User: The target is an MmcQ/YjbR family DNA-binding protein from the Terrabacteria group, and the binder is a nanobody.

Target: MSDRPATVDDVHRIAAGMPHVTRIEGPKAGNAIYQVGGKSFVFFRTPRPDAVDPDTGEKYPDVIVIWVESEADKLALTQDPSSPFFTTPHFDGHPSVLVRASRLTEVAVSEVRELIQDAWLSRASKRRAQQWLSRDG

Starting nanobody: QVQLQESGGGLVQAGGSLRLSCAASAAISDFRKIGWYRQAPGKERAAAAAANRRGRVFAADSVKGRFTISRDNAKNTVYLQMNSLKPEDTAVYYCAAKDIGSRESYYWGQGTQVTVSS

Predicted starting complex, target first:
Amino acid sequence: MSDRPATVDDVHRIAAGMPHVTRIEGPKAGNAIYQVGGKSFVFFRTPRPDAVDPDTGEKYPDVIVIWVESEADKLALTQDPSSPFFTTPHFDGHPSVLVRASRLTEVAVSEVRELIQDAWLSRASKRRAQQWLSRDG
Amino acid sequence: QVQLQESGGGLVQAGGSLRLSCAASAAISDFRKIGWYRQAPGKERAAAAAANRRGRVFAADSVKGRFTISRDNAKNTVYLQMNSLKPEDTAVYYCAAKDIGSRESYYWGQGTQVTVSS
């Protein structure tokens, strides 16, 4: 078995490793925003009131936002109640899914890689996406 | 060139069941997702149900609980089990698969007609 659980470092490494990526620092240290051509595709969200623990009311401190290509892709990730991927009313109609860093260990690194690659492809220009897709692997 | 071939459509009374099949010319485990779209007369094509290669599944609200997608990797075949059919389910059903491609690159089957009579 070679496909291990994902970590936060995997998210950073995979996102930064895509071509033409710029990392921008958010309001707090460690809240990286990864962009291609000025368009975000993965970012570490500051705590916000729409994403809170329902028992304590505390804002989740560790939300990662990942862009998706379509509503169908969003639902495929979020419809299963056991899924670590979720959304909030703030993101209704927005092509993104959320995951807590603390639940990344429920996701294989190969799946995180696919999700981040798909996020980058959804935001990159057609030319850059085609260049990526013409590579071996 | 990937080819997708649908089968299993037909005429069925409301409340009945059908199982659609989609045979692929390539290993279905190689697609990022594969699923079923449908187009009713006068409407745009819309996703009905899909699965990614990790086994995560989606179903549109209009068919949730009634349609079940499944796959047989050994036969390179994806199935749509359609239960409790309604006249509103009448449509051409298309198998569609997404490779690593542009944001809009899909392989499409020819479609199979499903007609649900009252």

What is the site like?

Advisor: It is largely helical, with a nonpolar patch around Ala72, Leu75 and Ala76 and acidic residues including Asp73, Glu111, Glu114 and Asp118. Numbering is sequential along each chain, not by an antibody scheme. All structures and outcomes here are computed, with no experimental backing.

User: Does R32Y make a better or a worse binder?

Advisor: A far worse one, by prediction. In CDR1, the binder's Arg32 forms a salt bridge with target Asp118. Tyrosine lacks that charge, which may be why the mutant has no reliable placement.

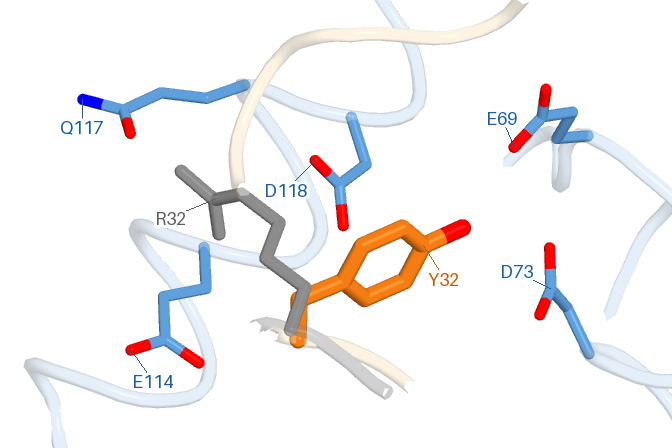
R32Y overlaid on the earlier pose near target Asp73 and Asp118, with the old side chain gray, the new orange and target residues blue. Each close-up shows one of several predicted models, with close polar atoms joined by dashes; the text counts only contacts that most of the models share.

User: Should I expect N52D to change binding?

Advisor: Yes, for the worse, with an uncertain predicted pose. Asn52 in CDR2 has no steady target contact to lose, but a negative charge may be unwelcome near this acidic surface.

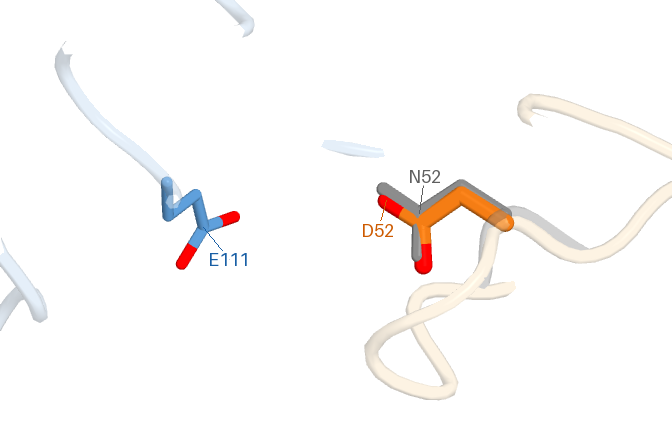
N52D overlaid on the earlier pose near target Glu111.

User: Does V57T+S105V leave affinity intact?

Advisor: No, predicted affinity rises, making this the best design so far. Binder position 57 in CDR2 only grazes target Leu75, Ala76 and Gln79, before and after, while 105 in CDR3 makes no lasting contact. The contacts don't explain the gain, and neither replacement can be credited alone.

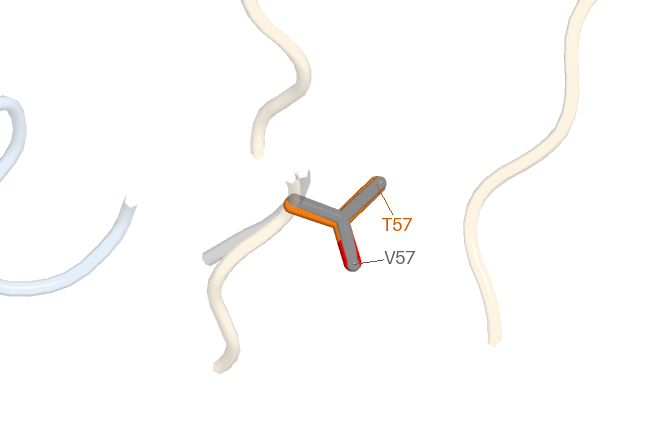
V57T, with no target residue close enough to draw.

User: Is F58I expected to increase affinity?

Advisor: No; a large decrease is expected, with no dependable pose. Phe58 in CDR2 lies against target Ala72, Leu75 and Ala76. Branched isoleucine probably cannot cover that patch as a flat ring does.

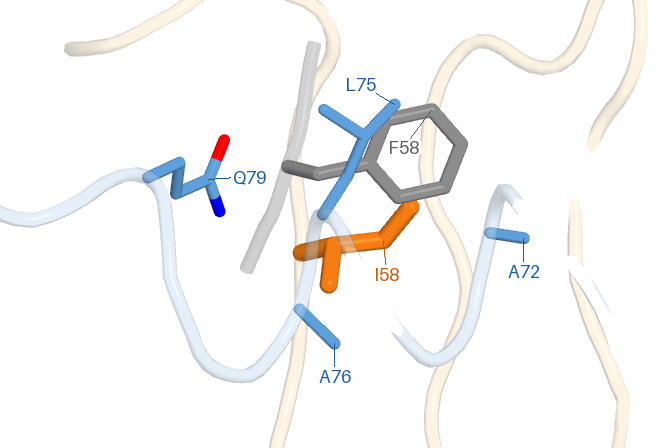
F58I beside target Ala72, Leu75, Ala76 and Gln79.

User: Is R54L likely to gain or lose affinity?

Advisor: Likely to lose it. Arg54 in CDR2 forms salt bridges with target Asp3 and Glu114, hydrogen-bonds to Ser110 and rests against Glu111. Leucine, unable to make polar bonds through its side chain, keeps only the Glu111 contact.

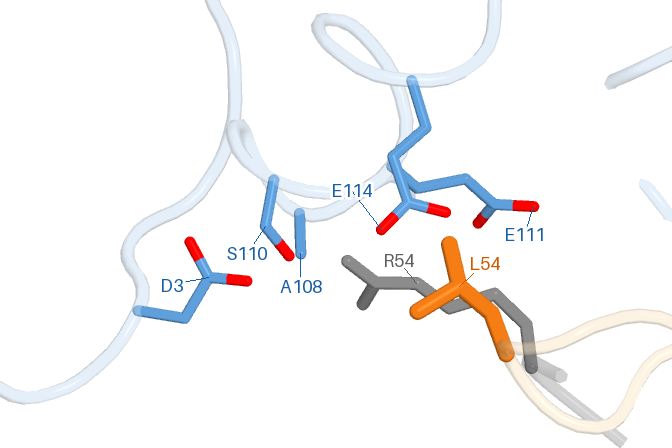
R54L among target Asp3, Ser110, Glu111 and Glu114.

User: Is R56Y going to bind worse?

Advisor: Yes, much worse in the prediction, with no settled pose. Arg56 in CDR2 lies along target Leu77 and Phe85 and pairs with Glu111. Tyrosine could offer nonpolar contact, but not the salt bridge.

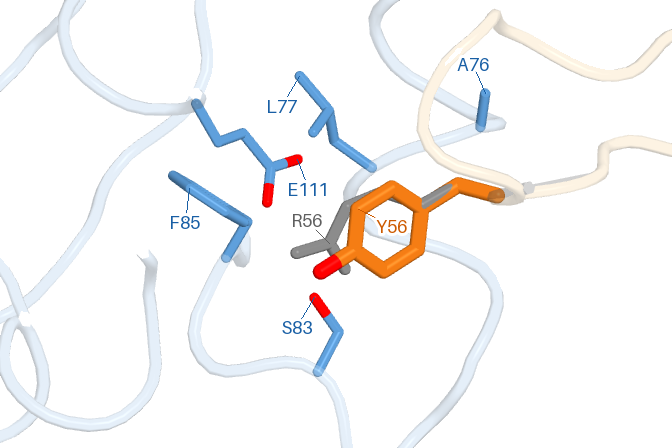
R56Y overlaid on the earlier pose near target Leu77, Phe85 and Glu111.

User: Would R103I give a better or a worse binder?

Advisor: Neither; predicted binding stays comparable, and Arg103 is kept. This CDR3 arginine hydrogen-bonds to the backbone of target Leu121 and Ala124 and touches Ala129. Isoleucine retains only the Ala129 contact, so those bonds appear dispensable.

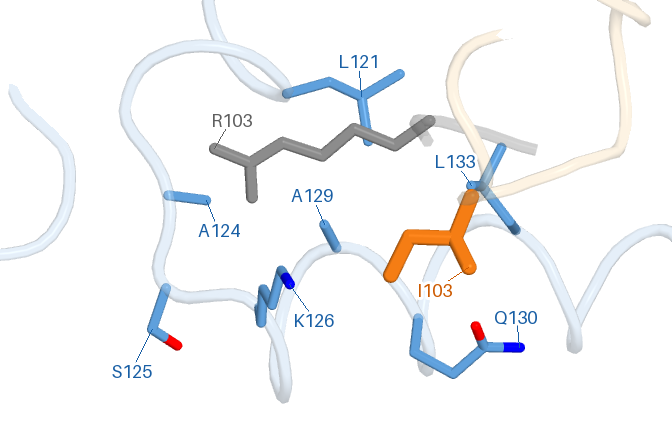
R103I near target Leu121, Ala124 and Ala129.

User: Should I expect T57D+F58L to leave binding intact?

Advisor: No, expect it to worsen sharply, with no trustworthy pose. The binder loses the Phe58 ring from the nonpolar patch and gains a charge where Thr57 skims the target. Ring loss would fit the F58I result, but these two effects cannot be separated.

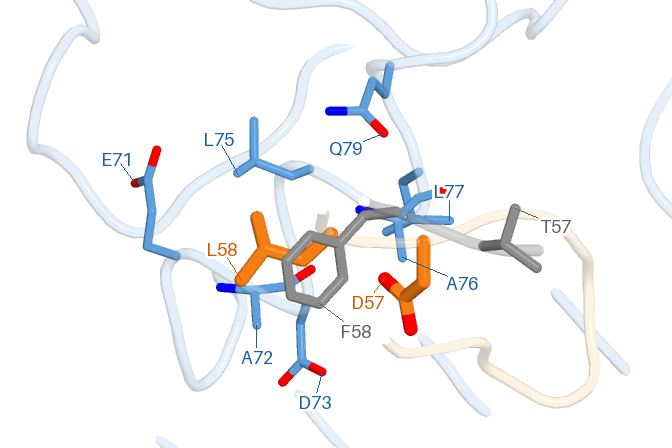
T57D+F58L overlaid on the earlier pose near target Ala72, Leu75, Ala76 and Gln79.

User: Does K33I preserve affinity?

Advisor: Predicted affinity actually increases greatly, and this becomes the best design so far. Lys33 in CDR1 hydrogen-bonds to target Ser70 and forms a salt bridge with Asp73; isoleucine instead nestles against Ala72 and Asp73. The binder's Arg32 leaves target Asp118 to pair with Asp73 and touch Glu69, while binder Lys98 loses its bridge to Glu69. The gain plausibly comes from adding nonpolar contact while Asp73 still has a charged partner.

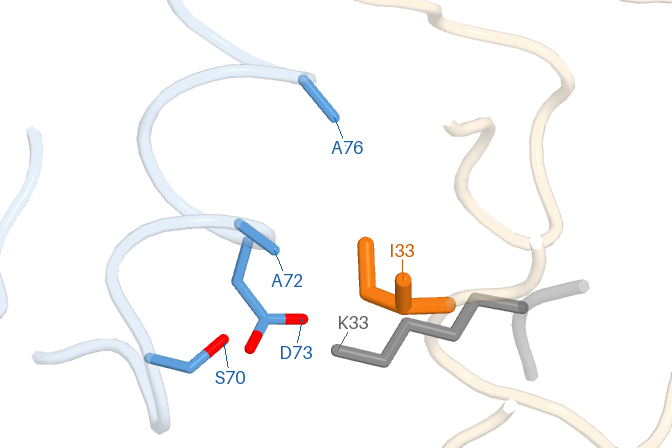
K33I beside target Ser70, Ala72 and Asp73.

User: Is R56Y+I100P expected to raise affinity?

Advisor: No; a steep fall is expected, and the pose is unresolved. The binder gives up Arg56's bridge to target Glu111, while proline replaces Ile100, a CDR3 residue that brushes target Asp118, Leu121 and Leu133. Proline's share is unclear.

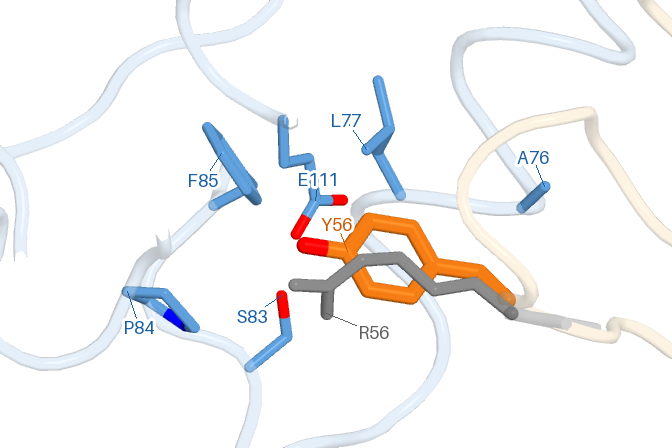
R56Y from the double mutant, overlaid on the earlier pose near target Leu77, Phe85 and Glu111.

User: Is R56Y alone likely to gain or lose affinity on this background?

Advisor: Likely to lose a great deal, again without a reliable pose. The drop needs no proline, which suggests that the binder still depends on Arg56 reaching target Leu77, Phe85 and Glu111.

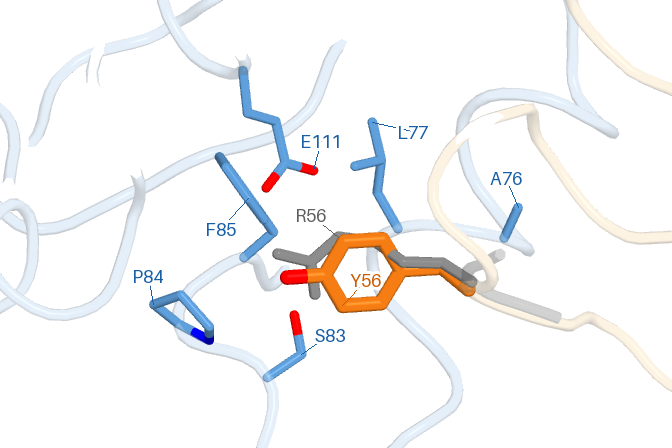
R56Y overlaid on the earlier pose near target Leu77, Pro84, Phe85 and Glu111.

User: Will N52L bind worse?

Advisor: Yes, far worse, as modelled. The binder's Asn52 now touches target Ala76, and leucine reaches Asp73 and Leu77 as well. However, binder Arg32 and Ile33 lose their close fit against Asp73, and binder Arg53 loses a bridge to target Asp118. Despite new contacts elsewhere, the bulkier side chain seems to unsettle its neighbours.

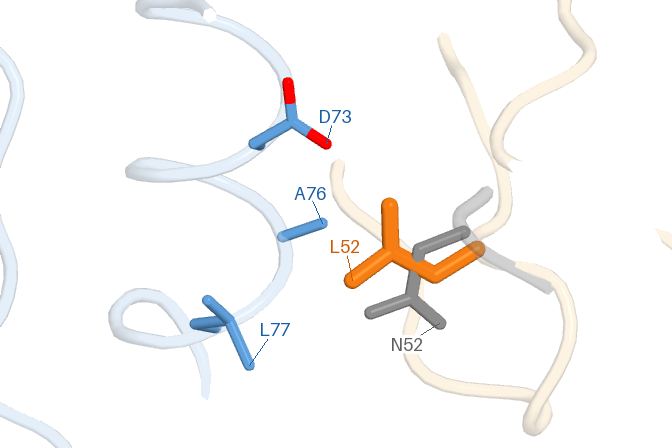
N52L beside target Asp73, Ala76 and Leu77.

User: Does R54L now make a better or a worse binder?

Advisor: A worse one, by prediction. Leucine touches target Glu111 and Glu114 but forfeits arginine's bonds to Ser110 and Glu114. The binder's Arg32 also trades its bridge to target Asp73 for Glu69, and Arg53 lets go of Asp118. Nonpolar contact seems a poor substitute here.

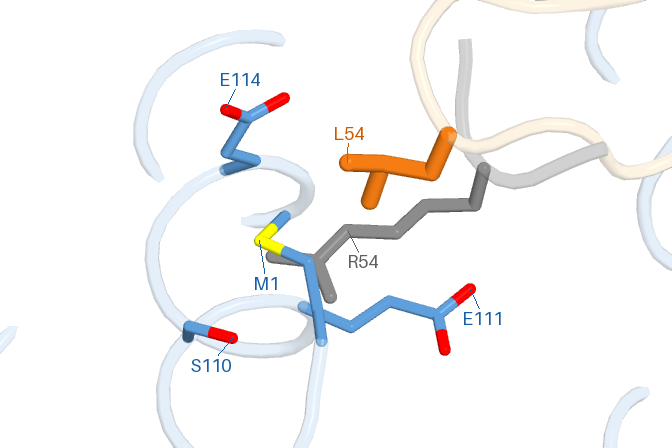
R54L near target Ser110, Glu111 and Glu114.

User: Should I expect T57L to change binding?

Advisor: Yes, expect it to get much worse. Leucine, like threonine, makes only glancing contact with target Ala76 and Gln79, so direct contacts explain little. The binder's Arg32 loses target Glu69 and bridges to Asp118, hinting at an indirect shift.

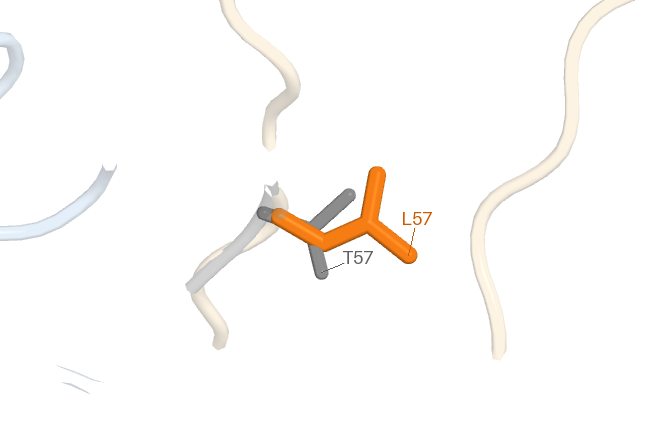
T57L, with no target residue near enough to show.

User: Does F58Y+I100P leave affinity intact?

Advisor: No, predicted affinity drops. The binder's Tyr58 keeps phenylalanine's contacts with target Ala72, Leu75, Ala76 and Gln79, while Pro100 grazes only Leu133, leaving Asp118 and Leu121. The added hydroxyl or a stiffer CDR3 could be responsible.

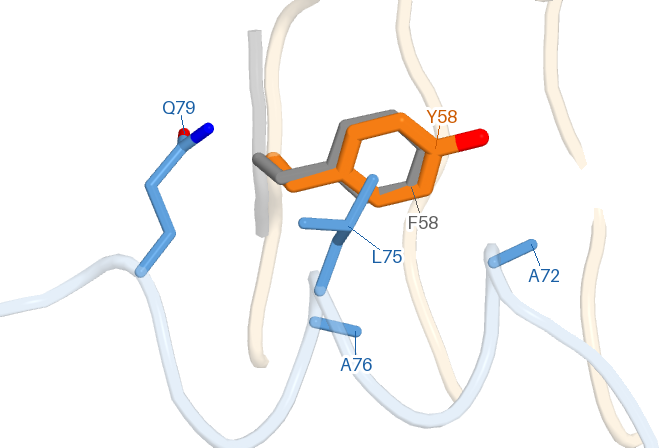
F58Y from the double mutant, beside target Ala72, Leu75, Ala76 and Gln79.

User: Is R54L+F58Y expected to increase affinity?

Advisor: No; a large decrease is expected. The binder's Tyr58 still covers the patch, but Leu54 cannot bond to target Ser110 or Glu114, and binder Arg32 swaps its Asp73 bridge for Asp118. The loss exceeds that of R54L alone, suggesting that tyrosine adds a cost here.

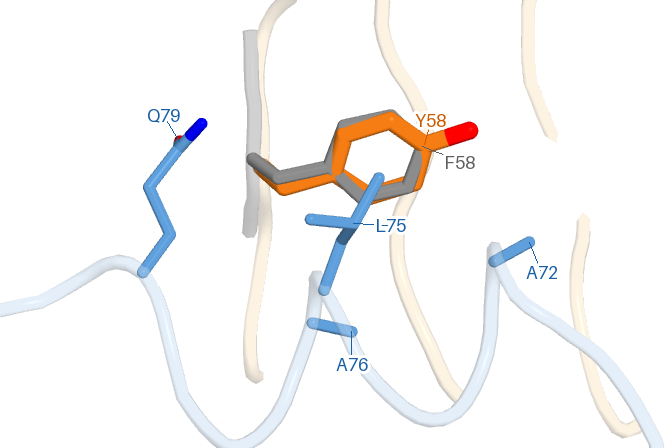
F58Y from this mutant, against target Ala72, Leu75, Ala76 and Gln79.

User: Is N52L+F58Y likely to gain or lose affinity?

Advisor: Likely to lose heavily. The binder's Leu52 adds contact with target Leu77 and Tyr58 holds the patch, but binder Arg53 loses target Asp118 and Arg54 loses its bond to the Ser110 backbone. N52L alone is also very costly, so tyrosine's part is uncertain.

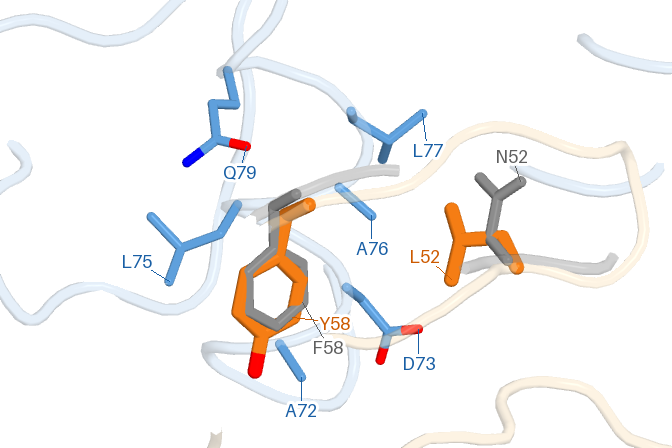
N52L+F58Y near target Ala72, Leu75, Ala76 and Leu77.

User: Is D30S going to bind worse?

Advisor: No, about equally in the prediction, so Asp30 stays. Neither side chain at this CDR1 position makes steady contact with the target.

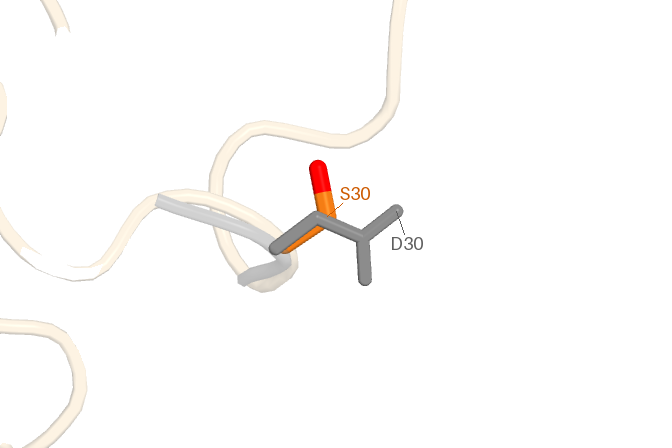
D30S, with no target residue within drawing range.

User: Which design is best overall?

Advisor: The one carrying K33I+V57T+S105V, predicted to bind far better than the start, with a confidently modelled interface.

Sequence: QVQLQESGGGLVQAGGSLRLSCAASAAISDFRIIGWYRQAPGKERAAAAAANRRGRTFAADSVKGRFTISRDNAKNTVYLQMNSLKPEDTAVYYCAAKDIGSREVYYWGQGTQVTVSS

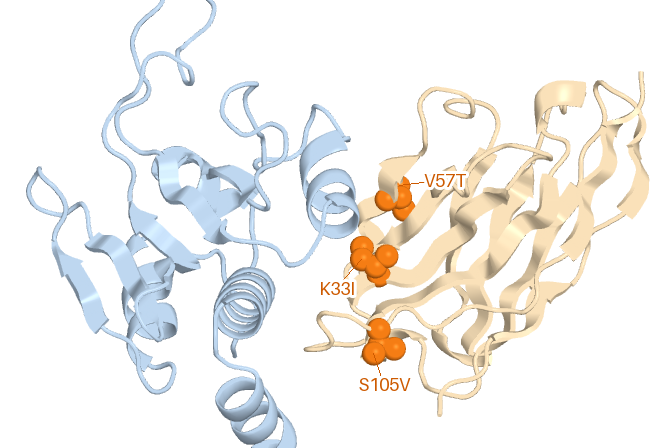
The final complex, with the target pale blue, the binder pale orange and side chains that differ from the start as orange spheres.

User: What does this target want from a binder?

Advisor: The predictions favor nonpolar contact on its helical patch, surrounded by positive charge. On the patch, that means binder Phe58 over target Ala72, Leu75 and Ala76, and Ile33 against Ala72 and Asp73. Around it, binder Arg32 pairs with target Asp73, Arg54 with Ser110 and Glu114, and Arg56 with Glu111. The binder's Arg53 also bridges target Glu114 and Asp118, though no mutant tests it.

They favor keeping modest, neutral side chains at binder positions 52 and 57, here asparagine and threonine, while 30 and 103 each tolerate the replacement tried. They argue against removing the charge at 32, 54 or 56, losing the ring at 58, putting aspartate at 52, or putting leucine at 52 or 57.